How does an antibody grip a surface where charged side chains sit beside hydrophobic ones, spread over helix, strand and loop? That is the problem posed by this site on a SnoaL-like domain-containing protein from Actinomycetes. Every structure and binding outcome here is computed, not measured.

Target: MLTTNRAAIARPAFVEDFFERWAKAWNEHDGDAVAELCADDLIYDEPALGDTVHGRGAIRNFVTAMDTEFPDHKFSLEGLYGEVGRPAVLVAWRFTGTHAATGRKVEFHGDDRLEFGEDGLISAYRCLYDNHAVLRQLGETSSR

Starting antibody Fv: VH: QITLKESGPTLVKPTQTLTLTCTFSGFSLSTKGYVISWIRQPPGKALEWLASINSSGLKYYNPSLKSRLTVTKDTSKNQVVLTMTNMDPVDTATYYCARTGDSPFDYWGQGTLVTVSS VL: DIQMTQSPSSLSTSVGDRVTITCRASQDISDFLAWYQQKPGKAPKLLIYDATSLQSGVASRFSGSGSGTDFTFTISSLQPEDVATYFCQQDDYGLWTFGQGTKLEIK

Predicted structure:
Amino acid sequence: MLTTNRAAIARPAFVEDFFERWAKAWNEHDGDAVAELCADDLIYDEPALGDTVHGRGAIRNFVTAMDTEFPDHKFSLEGLYGEVGRPAVLVAWRFTGTHAATGRKVEFHGDDRLEFGEDGLISAYRCLYDNHAVLRQLGETSSR
Amino acid sequence: QITLKESGPTLVKPTQTLTLTCTFSGFSLSTKGYVISWIRQPPGKALEWLASINSSGLKYYNPSLKSRLTVTKDTSKNQVVLTMTNMDPVDTATYYCARTGDSPFDYWGQGTLVTVSS
Amino acid sequence: DIQMTQSPSSLSTSVGDRVTITCRASQDISDFLAWYQQKPGKAPKLLIYDATSLQSGVASRFSGSGSGTDFTFTISSLQPEDVATYFCQQDDYGLWTFGQGTKLEIK
């Protein structure tokens, strides 16, 4: 009995429970709850961080930082798409929030690709969105 | 009692878009744990899975047909809709909708034969 | 994509005989395999899921075994009403691929 549940992400009840917890954790700005969805050795790609980071602590810290910068932020779920033959789901979302330091409102769309390990936790978390569009809305421009 | 029924045109011309509706009763997609899938069977041939959608709106598409398929749901009407573009005579088949619950494809509709012909 | 290869493609045998049908997956699918019965003009009926689990309401003469890539479906004592085509189907990662089927007839 060393069998693992390799089809967990394909099971209806698992998927529905998981994405309810995912949405709740992100929209309550709960860094510990987001980290609990992720494997200890998470690979995390977040455009705002610039480089691939590792470990569930990295995503926890990012959620905490985002809550500080955008205390009213909200992710609206726009679509869920399963990747056939791989334990992965693409989540399409829309972000809205108000930048605390400047009062500027920010809105943009993005996608998260979540790859799952055999334990049912996210092993790779890749966010895709146009970070330059976010910085423009904040009134920031790159120095030359 | 759990039932599913496919409805839509039975004859389409090449290049036309097929739209099929699965209407079901005895369960709801507002309840977690169910998947509705579309599966077809050309005459005398194997079953071929097309697309699936669950209560959260998670969708899967057969990679060989993905560019031609769209699956959507209307939970309040107990309906799931399949759209398949650019129909060709090789797409002539019986089209089924089926449910997955605690076990895979545990209930099936009766199927509807769709013929693609000039 | 995962290919499912069934054998034999057809089988003719007598009432009361033991029937064995095999299914091979092109990749390890653990125990995520189902067996279906389909009679002419009808939708498939689920018999076995997770390789060995009997679906509720299915007669105990049907059984399944195997894991990984090699799976077996058995009818312990063939009955007249078992004339049908039998399909295996893999259910890993939301991918659903079916075997080509085995047509079972009575001599």

Binder residues are marked HC (heavy chain) or LC (light chain), and unmarked residues are the target's. Numbering is sequential along each chain. The baseline is the best design so far, initially the starting Fv.

Q: What happens with HC G33V and LC D91S?

A: Predicted binding is much weaker. In the baseline, the backbone of HC G33 in CDR-H1 hydrogen-bonds to E16, and LC D91 grazes R11. The mutant cannot be placed reliably. Valine may crowd a spot suited to glycine, though either mutation could be responsible.

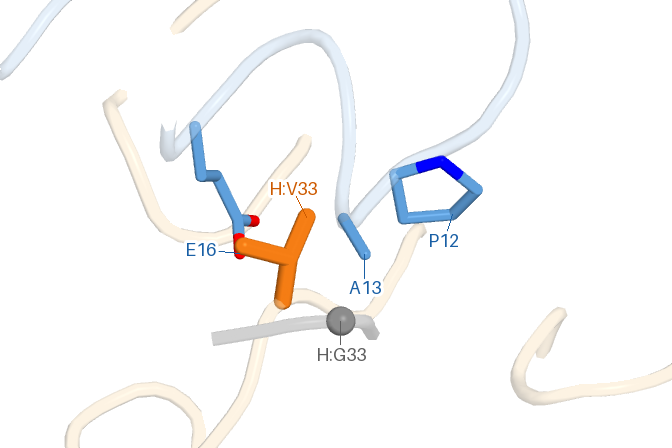
HC G33V is overlaid on the baseline pose, with the old residue gray, the new one orange and target P12, A13 and E16 blue. Throughout, dashed lines are the polar contacts of just the one model drawn; only those that persist from model to model count as bonds in the text.

Q: How do HC Y60L and HC Y61V fare?

A: They come out behind in the prediction. In CDR-H2, HC Y60 lies against G82, E83 and V84, while HC Y61 only brushes V84. No dependable pose emerges, perhaps because leucine cannot cover that stretch as a flat ring does.

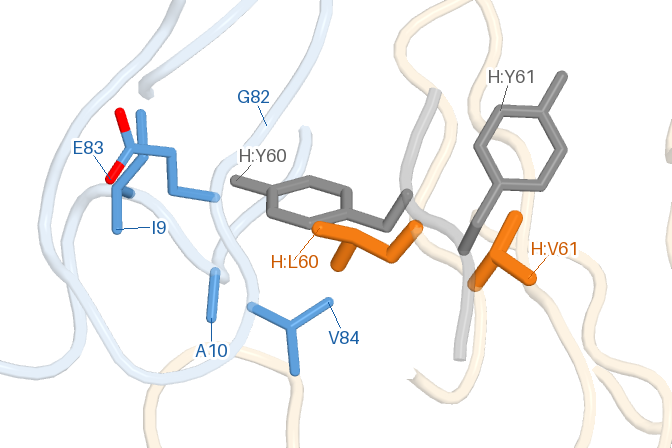
HC Y60L and HC Y61V are shown with G82, E83 and V84.

Q: What about HC G33N with HC N54R?

A: The predicted effect is strongly negative. Both original residues contact E16, and the new binding mode is uncertain. Arginine could in principle pair with that glutamate, but larger side chains may not fit against the helix.

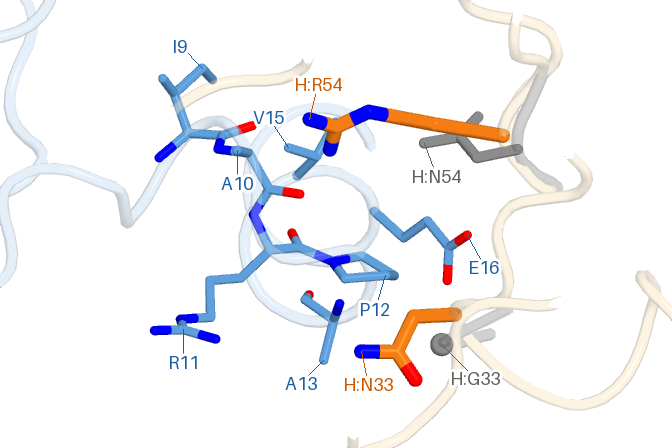
HC G33N and HC N54R are overlaid on the baseline pose near P12, A13 and E16.

Q: What do LC S30D and LC L95D do?

A: Predicted binding is much stronger, and both mutations enter the baseline. LC S30 skimmed T3, whereas LC D30 has no steady partner in this model. LC D95 keeps the leucine's packing on V84 but not G85, and HC Y60 loses its packing on V84. These contacts do not explain the gain. Added negative charge may suit a region bearing R6 and R86, but neither mutation is tested alone.

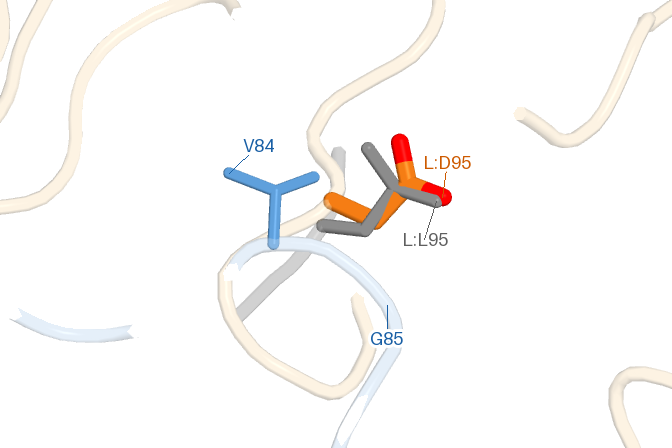
LC L95D is shown beside V84 and G85.

Q: How does the design with HC Y34R and LC F32E compare?

A: It is predicted to be tolerated, finishing about level, and the baseline stays. LC F32 rested on A7, while LC E32 forms a salt bridge with R6. HC R34 loses the tyrosine's faint contact with E16. Elsewhere, HC Y60 regains V84 and LC D91 gains a backbone hydrogen bond with R6, but HC N54 stops packing against E16. Gains and losses may cancel.

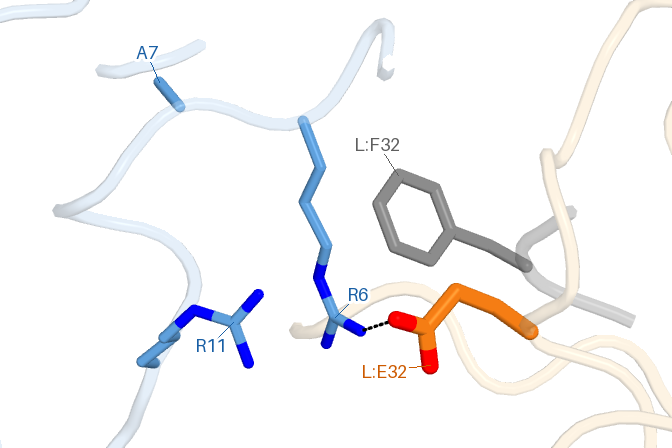
LC F32E appears with R6, A7 and R11.

Q: And HC K32N together with HC Y60L?

A: This design underperforms badly in silico. HC K32 lies along E16 and E20, forming a salt bridge with the latter, and HC Y60 covers G82 and E83. The mutant has no trustworthy pose. Neutral asparagine cannot keep the ion pair, although losing the ring may also matter.

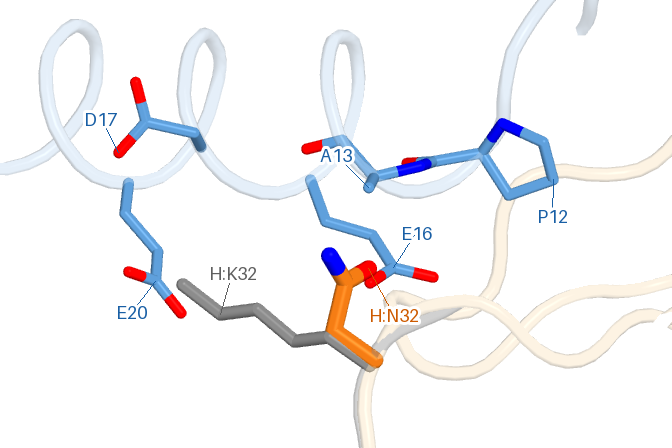
HC K32N is superimposed on the baseline pose near E16 and E20.

Q: What follows from HC N54M and HC L58F?

A: The pair is predicted to be very damaging. HC N54 hydrogen-bonds to E16, and HC L58 nestles among V15, L80, Y81 and V89. With the mutant's placement unresolved, one can only infer that methionine forfeits a useful polar contact, phenylalanine overfills the hollow, or both.

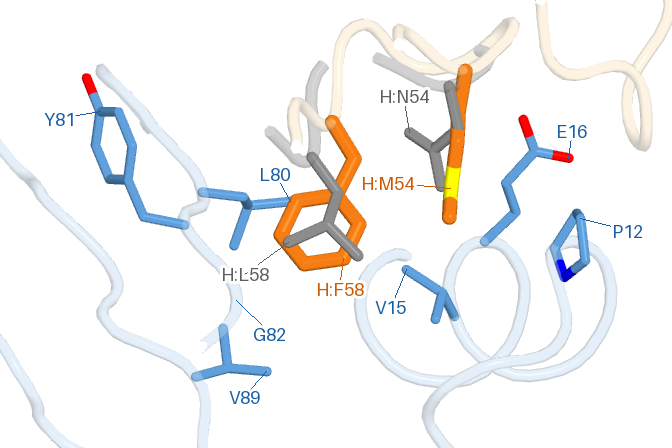
HC N54M and HC L58F are shown with V15, E16, L80, Y81 and V89.

Q: Where do LC I29L and LC Y93E lead?

A: Predicted binding is weaker. LC Y93 in CDR-L3 packs against R6, I9, G85, R86 and P87, with a backbone hydrogen bond to G85. Glutamate merely grazes A10, V84 and G85, and LC F32 loses A7. Neither LC I29 nor LC L29 steadily touches the target, so the missing ring is the likelier cause.

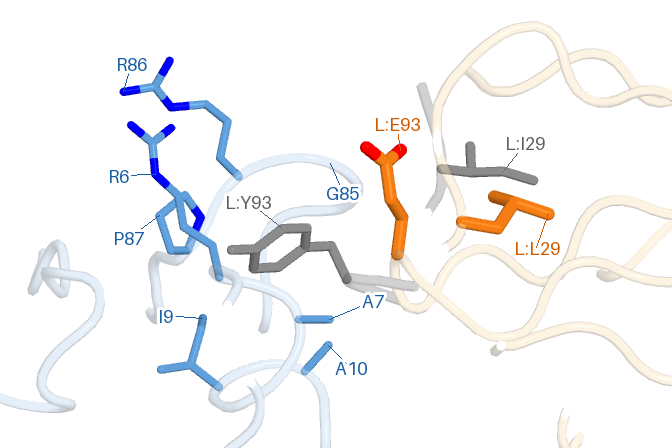
LC Y93E and LC I29L appear with R6, I9, G85, R86 and P87.

Q: What is the effect of HC N54I and HC Y61L?

A: The predicted effect is negative. HC I54 packs against P12, V15 and E16 but lacks asparagine's hydrogen bond to E16. HC L61 brushes V84 as the tyrosine did, and HC Y60 loses E83. The added packing may not repay leaving a carboxylate without its polar partner.

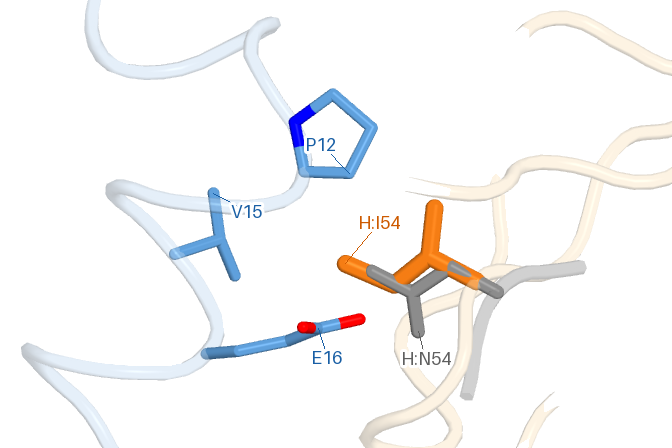
HC N54I is shown with P12, V15 and E16.

Q: How about HC L58R with LC D91Q?

A: They come out far behind in the prediction. Arginine brings charge to the leucine's hydrophobic seat by V15, L80 and V89, while glutamine cannot form the salt bridge that LC D91 makes with R11 in this baseline. Either could explain why no convincing pose is found.

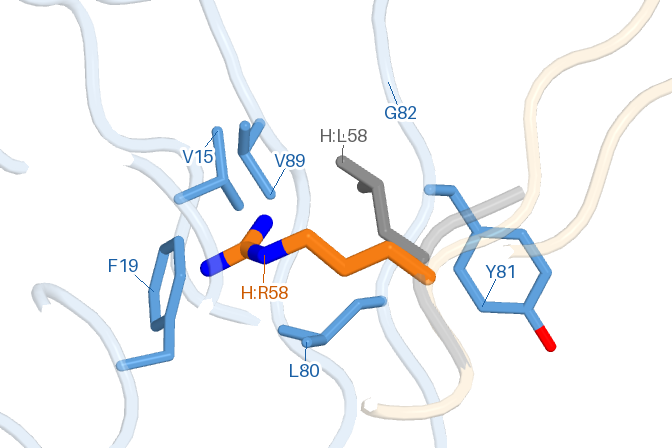
HC L58R is laid onto the baseline pose among V15, L80, Y81 and V89.

Q: What comes of HC L58Q and LC Y93I?

A: Predicted binding is far weaker, and the docking is uncertain. Glutamine is polar where HC L58 meets hydrophobic side chains, and isoleucine lacks the broad ring that LC Y93 offers the G85 to P87 loop. Both patches probably suffer, but their shares cannot be separated.

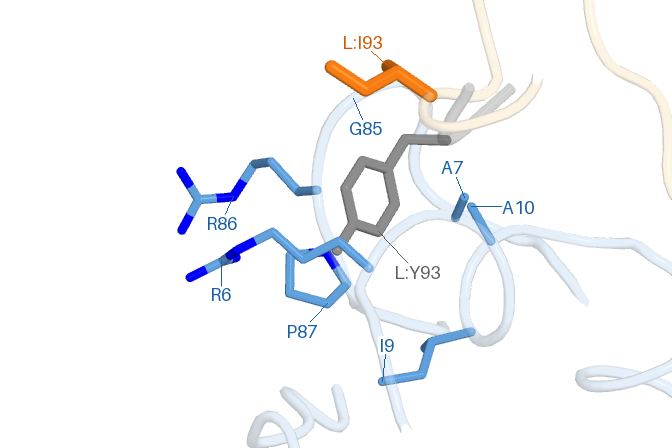
LC Y93I is drawn with R6, I9, G85, R86 and P87.

Q: How do HC S56I and LC F32L perform?

A: They outperform the baseline in silico, and both are carried forward. HC S56 scarcely reached E16 and L80, whereas isoleucine packs against both and against F19. LC L32 gives up the phenylalanine's contact with A7 and finds no steady replacement. Wider hydrophobic coverage by HC I56 plausibly drives the gain, though it is not tested alone.

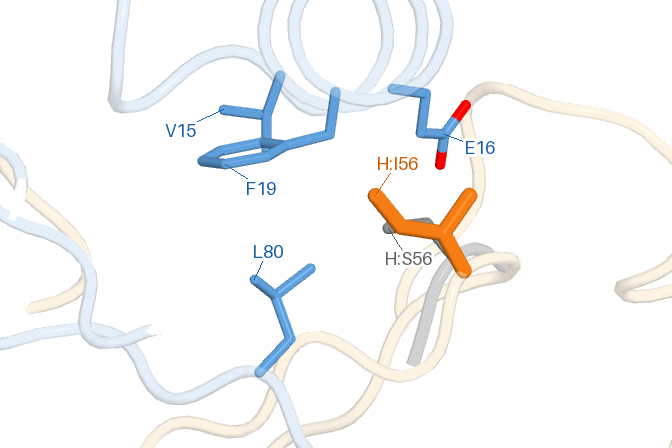
HC S56I is shown with V15, E16, F19 and L80.

Q: What happens with HC K32N and HC K59N?

A: The predicted effect is sharply negative, with no reliable pose. HC K59 packs against Y81 and makes backbone hydrogen bonds with L80 and G82, bonds that asparagine could in principle keep. HC K32N again removes the charge that pairs with E20, making it a suspect in both designs that contain it.

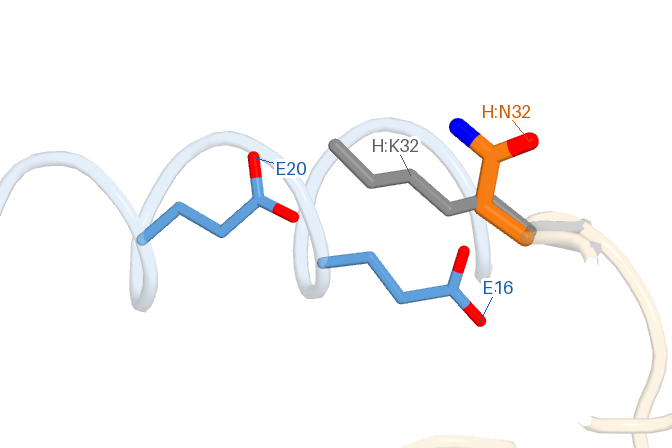
HC K32N is overlaid on the baseline pose beside E16 and E20.

Q: And HC K59I with LC D31N?

A: Predicted binding is essentially unchanged, and neither mutation is kept. HC I59 preserves the backbone bonds to L80 and G82 and the packing on Y81, suggesting that lysine's charge is dispensable here. LC D31 had no steady contact, and LC N31 only skims A7.

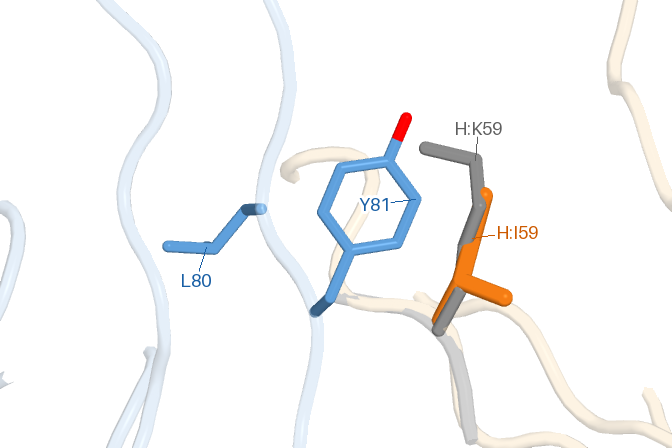
HC K59I appears beside L80 and Y81.

Q: Which design is best overall?

A: The one carrying HC S56I, LC S30D, LC F32L and LC L95D comes out far ahead of the start in the prediction. In its confidently modelled interface, LC D30 joins LC D28 and LC D92 in salt bridges with R6, a possible reason for the earlier gain.

Final sequence: VH: QITLKESGPTLVKPTQTLTLTCTFSGFSLSTKGYVISWIRQPPGKALEWLASINSIGLKYYNPSLKSRLTVTKDTSKNQVVLTMTNMDPVDTATYYCARTGDSPFDYWGQGTLVTVSS VL: DIQMTQSPSSLSTSVGDRVTITCRASQDIDDLLAWYQQKPGKAPKLLIYDATSLQSGVASRFSGSGSGTDFTFTISSLQPEDVATYFCQQDDYGDWTFGQGTKLEIK

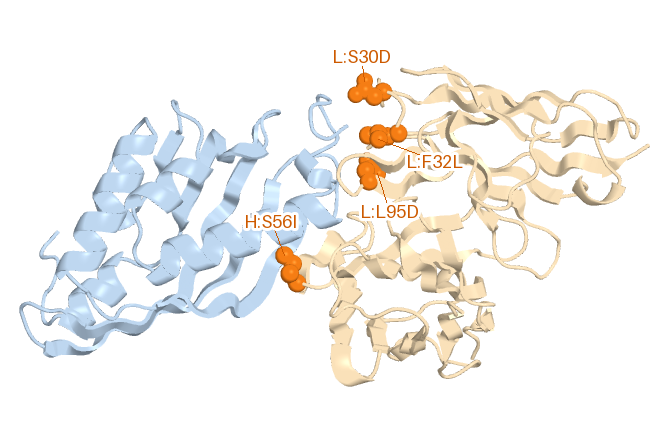
The whole final complex shows the target in pale blue, the binder in pale orange and the mutated side chains as orange spheres.

Q: What does this target want from a binder?

A: The predictions favor aliphatic side chains, HC I56 and HC L58, on the patch around V15, F19 and L80, with backbone pairing from HC position 59. Along the acidic helix they favor a positive HC K32 for E20, and a tiny HC G33 and polar HC N54 by E16. They also favor the rings of HC Y60 and LC Y93 along G82 to P87, and light-chain carboxylates around R6.

Designs that add bulk at HC position 33, put polar or aromatic groups at HC position 58, neutralize HC K32 or remove either ring all fall behind in silico. Because the mutations come in pairs, these single-position preferences remain inferences.